# Designing a minibinder against UspA from Morganella morganii

The target is UspA, a universal stress protein from the bacterium Morganella morganii.

Target sequence: MYKNILVAIDIAEDDIFGEGLTSKLPPHVEYMADKTHTNVHFFTVIPFFPNFASYAREYDVLLDERNKITDKALSKLISITKIFNINPANTHHHVKTGSPIDQILRLSTDINADLIIIGSRQPTITTRLLGSTAAAVVRYAKASVLVVR

Starting binder, 93 residues: SPISEEDWQELSDILSELRDIYEDATIELKYKDDNLYLVGRYPDYGDDEENNQILYAVPISDDDSDEEIRKNVRQIIDVLRHIIEEYRKEKAQ

The site centres on the target's strand from Ser144 to Val147, which pairs with the binder's third strand. Nearby lie target Val138, Arg149 and a helical patch including His28 and Tyr31.

All structures and binding outcomes here are computational estimates, and none has been measured. Each step mutates the best design so far, called the reference, and is compared with it.

## L55E+H82F

What happens with glutamate in the binder's third strand and phenylalanine in its second helix?

Prediction: The variant is expected to be a much weaker binder and is dropped. Binder Leu55 pairs its backbone with target Val147, while binder His82 hydrogen-bonds to target His28 and rests against Tyr31. Phenylalanine cannot make that bond, and glutamate adds charge beside the strand pairing. Either could matter, but the variant has no reliable pose to inspect.

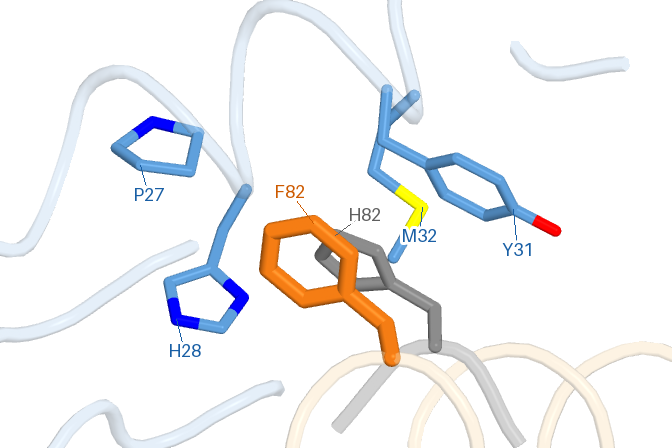
H82F overlaid on the reference pose, with the old side chain gray, the new one orange, and target Pro27, His28, Tyr31 and Met32 blue. Throughout, dashed lines are the polar contacts of just the one model drawn; the text follows the consensus of the predictions, so the two can differ.

## V58I+E86L

How do isoleucine at binder position 58 and leucine at 86 fare?

Prediction: They are predicted to diminish binding sharply, so the reference stays. Binder Val58 only grazes target Ser144, and binder Glu86 lies against target Pro27 and His28. The model cannot place the variant with confidence, leaving open whether added bulk or lost charge is responsible.

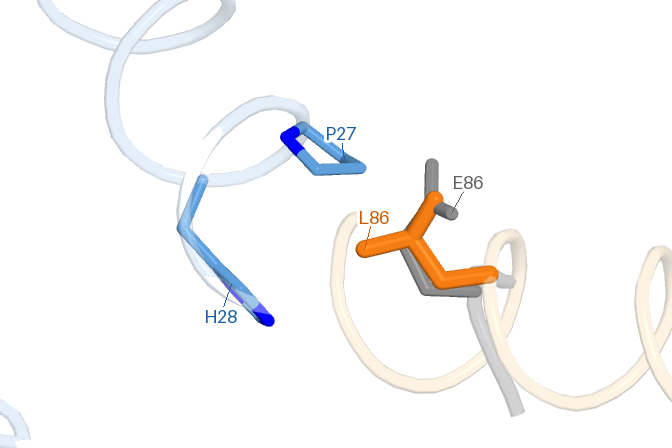
E86L beside target Pro27 and His28.

## N35I+Q53E

What follows from isoleucine in the binder's second strand and glutamate in its third?

Prediction: This design is more likely to bind, by the model, and becomes the reference. Binder Gln53 only brushes target Arg149, whereas Glu53 forms a salt bridge with it. Binder Ile35 keeps asparagine's contact with target Val138 and also reaches Arg139, though binder Tyr37 leaves Val138. Charge pairing and a nonpolar partner for valine are both plausible contributors.

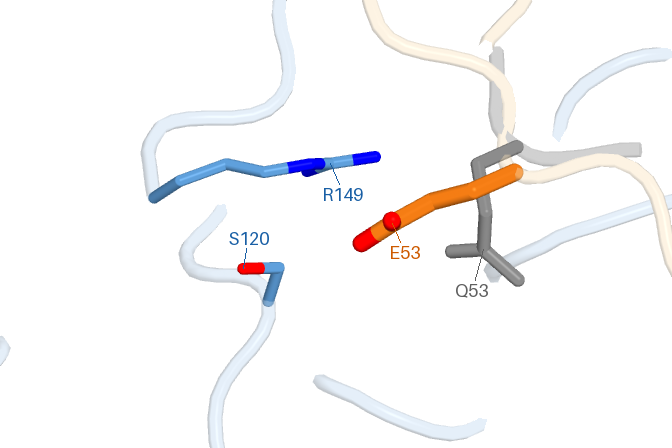
Q53E with target Ser120 and Arg149.

## Y42D+I83V

What if a binder loop gains aspartate and a helix residue shrinks to valine?

Prediction: A much stronger binder is expected, and both mutations carry forward. In the preceding design, binder Tyr42 has no lasting target contact, and Asp42 has none either. Binder Val83 meets target Leu146, as isoleucine does. Neighbouring binder Arg41 gains a backbone hydrogen bond to target Arg149, suggesting a subtle repositioning, but the contacts hardly explain so large a gain.

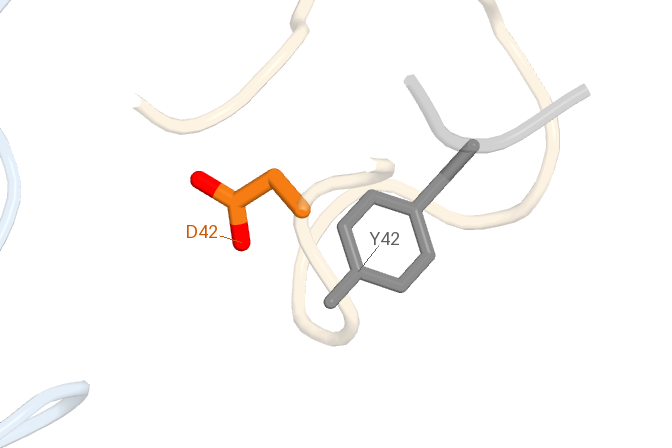
Y42D, with the old binder overlaid on the new pose and no target residue near enough to draw.

## T26V+V83I

What does restoring binder Ile83 do alongside a loop valine?

Prediction: Binding is predicted to diminish greatly, and the pair is discarded. Binder position 26 makes no steady contact either way. Ile83 barely reaches target Leu146, where valine sits snugly, and the binder loses its Tyr22 and Arg41 contacts with target Arg149. Valine may fit better at 83, although T26V could also contribute.

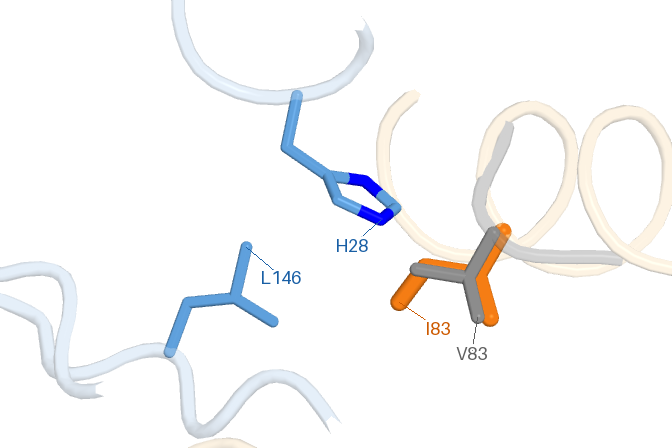
V83I near target His28 and Leu146.

## E53F+E86M

What comes of making two binder glutamates nonpolar?

Prediction: The result is far less likely to bind, by the model, and is set aside. Binder Phe53 lies against target Arg149 but gives up glutamate's salt bridge there and its hydrogen bond to Ser120. Binder Met86 retains the contacts with target Pro27 and His28. The lost polar bonds are a likely cause, though neither mutation is tested alone.

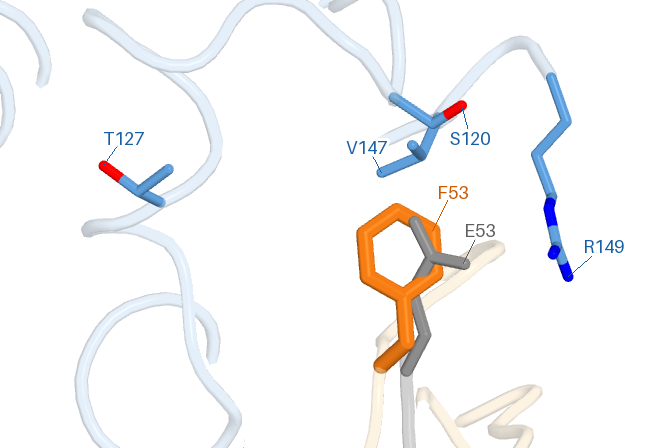
E53F among target Ser120, Thr127, Val147 and Arg149.

## A25I+N72K

How does the binder respond to a loop isoleucine and a helix lysine?

Prediction: Expected binding is about the same, so the reference stands. Unlike alanine, binder Ile25 reaches target Arg149, but binder Arg41 loses its bond to that residue, perhaps offsetting the gain. Binder position 72 stays clear of the target.

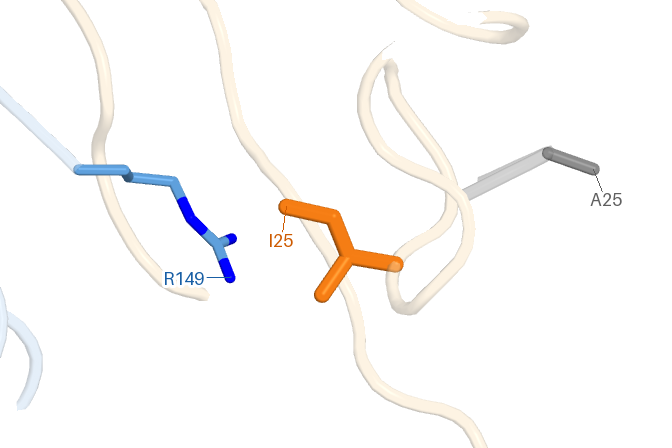
A25I near target Arg149, with the old binder overlaid on the new pose.

## I3V+V58T

What about valine near the binder's N-terminus and threonine in its third strand?

Prediction: The model finds binding about equally likely, and neither mutation is kept. Binder position 3 remains off the interface. Binder Thr58 resembles valine in shape, but its hydroxyl allows a hydrogen bond to target Ser144, which valine only skims. The added bond brings no evident benefit.

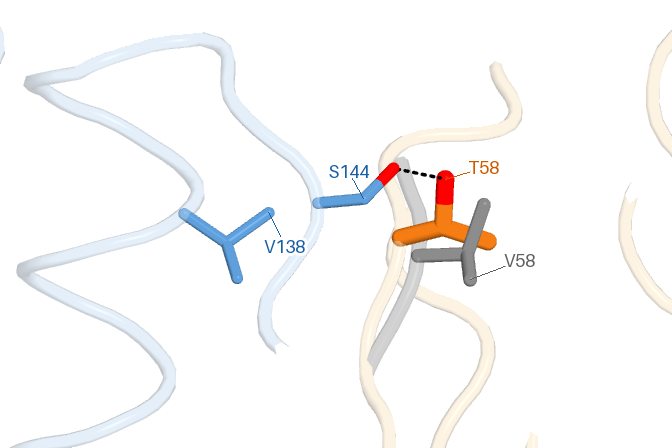
V58T beside target Val138 and Ser144.

## G40L+E67A

What is the effect of leucine in the binder's second strand and alanine in its second helix?

Prediction: Predicted binding hardly changes, leaving the reference in place. Binder Leu40, like glycine, scarcely meets target Arg149, and position 67 makes no steady contact. Binder Glu53 gains contact with target Arg128, while the Arg41 bond and Val83 packing disappear. These shifts may balance out.

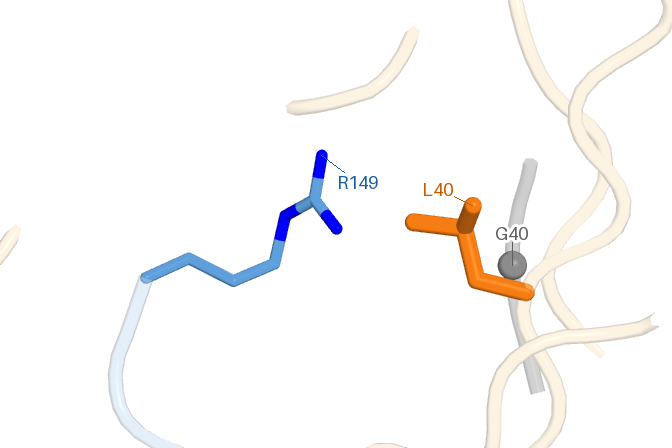
G40L near target Arg149.

## Y45E+A57W

What happens with glutamate in a binder loop and tryptophan in the pairing strand?

Prediction: This is expected to be a far weaker binder and is not retained. Binder Tyr45 rests on and hydrogen-bonds to target Arg128, and binder Ala57 pairs its backbone with target Val145. No dependable pose emerges for the variant. Tryptophan may crowd the paired strands, but losing the tyrosine could also hurt.

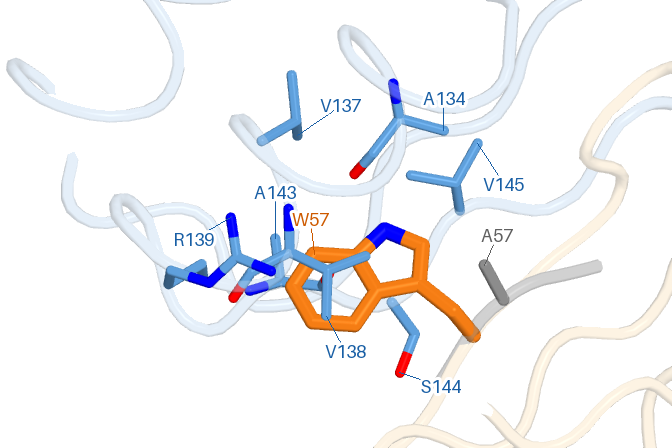
A57W overlaid on the reference pose, near target Val138, Ala143, Ser144 and Val145.

## V58T+N72K

How do binder Thr58 and Lys72 behave together?

Prediction: The combination is predicted to diminish binding, so the reference holds. Thr58 again hydrogen-bonds to target Ser144, and Lys72 stays off the target. Binder Arg41 loses its bond to target Arg149, but that also happens in steps with unchanged outcomes, so it cannot fully explain the decline.

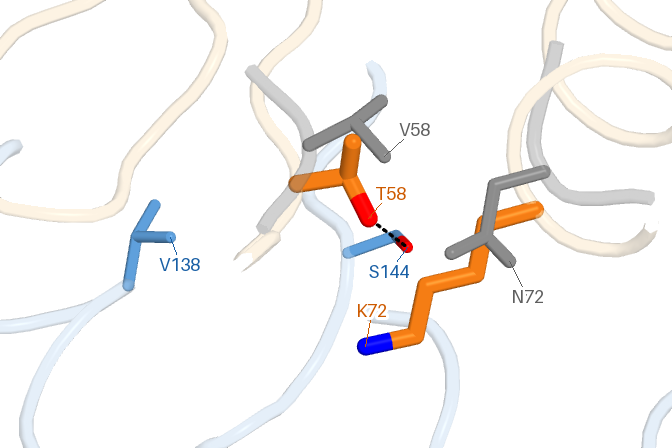
V58T+N72K, with target Val138 and Ser144.

## G40L+V58T

And what if binder Thr58 accompanies Leu40?

Prediction: The variant is less likely to bind, by the model, and is passed over. Leu40 now settles against target Arg149 and Thr58 bonds to Ser144, while the binder's Arg41 bond is lost again. Each mutation appears earlier in a neutral pair, and the contacts give no clear reason for the difference.

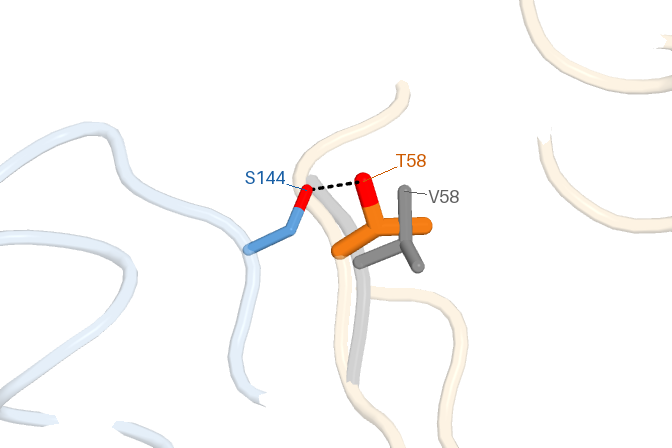
V58T next to target Ser144.

## V58Y+H82M

What do tyrosine at binder position 58 and methionine at 82 bring?

Prediction: A much weaker binder is expected, and the reference is unchanged. Tyrosine adds bulk where valine lightly touches target Val138 and Ser144. Methionine is a poor substitute for histidine's hydrogen bond to target His28. Both explanations are tentative because the variant's pose is uncertain.

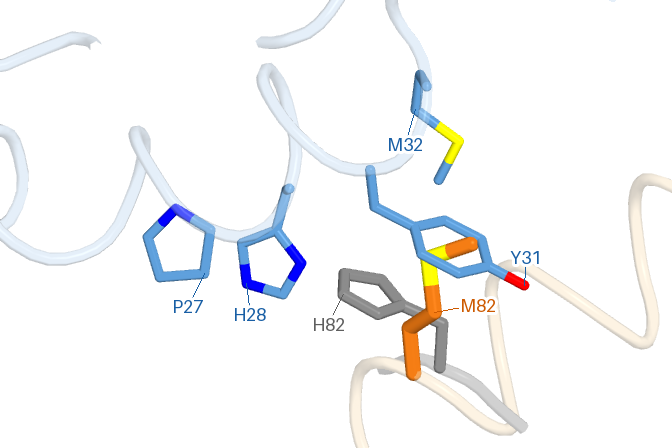
H82M overlaid on the reference pose, by target Pro27, His28, Tyr31 and Met32.

## Y22H+A57K

How does the binder take histidine in its first helix and lysine in the pairing strand?

Prediction: These mutations are predicted to diminish binding severely and are dropped. Binder Tyr22 packs against target Arg149, and histidine offers a smaller ring. Lysine, like tryptophan, may be too large to replace binder Ala57 opposite target Val145. The model gives no trustworthy placement to check this.

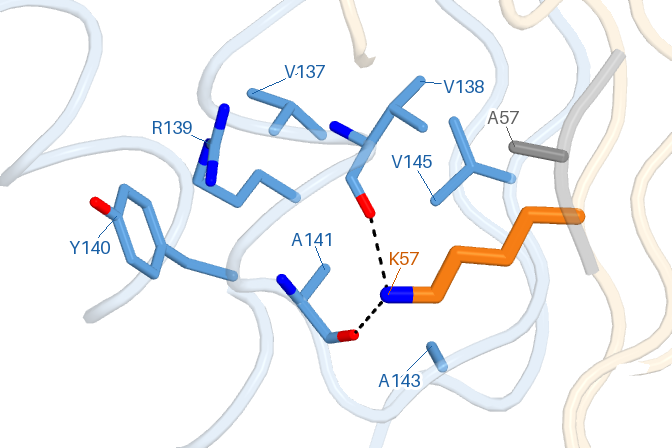
A57K near target Val138, Arg139, Ala143 and Val145.

## Y22L+V79I

What results from leucine at binder position 22 and isoleucine at 79?

Prediction: Binding is less likely, by the model, and the reference remains. Binder Leu22 barely reaches target Arg149, perhaps because it lacks tyrosine's broad, flat ring. Binder Ile79 keeps valine's contact with target Met32 but trades Leu146 for Tyr2, which binder Gln75 leaves. New hydrogen bonds from binder His82 and Tyr87 apparently do not compensate.

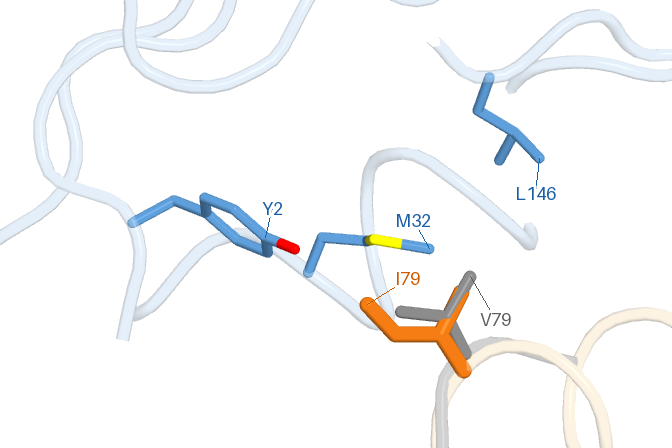
V79I among target Tyr2, Met32 and Leu146.

## What this target wants from a binder

The best design carries N35I+Q53E+Y42D+I83V. Its modelled interface is confident, and it is expected to be a much stronger binder than the starting design.

Final sequence: SPISEEDWQELSDILSELRDIYEDATIELKYKDDILYLVGRDPDYGDDEENNEILYAVPISDDDSDEEIRKNVRQIIDVLRHVIEEYRKEKAQ

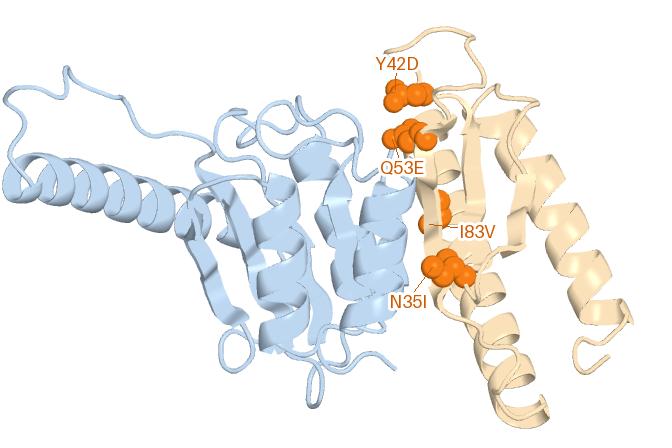
The final complex, with the target pale blue, the binder pale orange and side chains that differ from the start as orange spheres.

Because mutations come in pairs, preferences at single positions are inferences. The predictions favor a binder strand whose Leu55 and small Ala57 pair with target Val147 and Val145. Around target Arg149, they favor acidic Glu53 and aromatic Tyr22 on the binder, with Tyr45 meeting target Arg128. Binder Asp42 belongs to the favored design without steadily touching the target.

Nonpolar binder side chains suit the neighbouring surfaces: Ile35 on target Ala135 and Val138, and compact Val79 and Val83 on Leu146. Along the target's helix, the favored design keeps binder His82 bonded to His28, Glu86 against Pro27 and His28, and Glu90 paired with Lys24.

The predictions argue against bulk at binder positions 57 and 58, charge at 55, and nonpolar replacements at 53, 82 and 86. An extra contact, such as binder Thr58's hydrogen bond, is not enough by itself to boost predicted binding.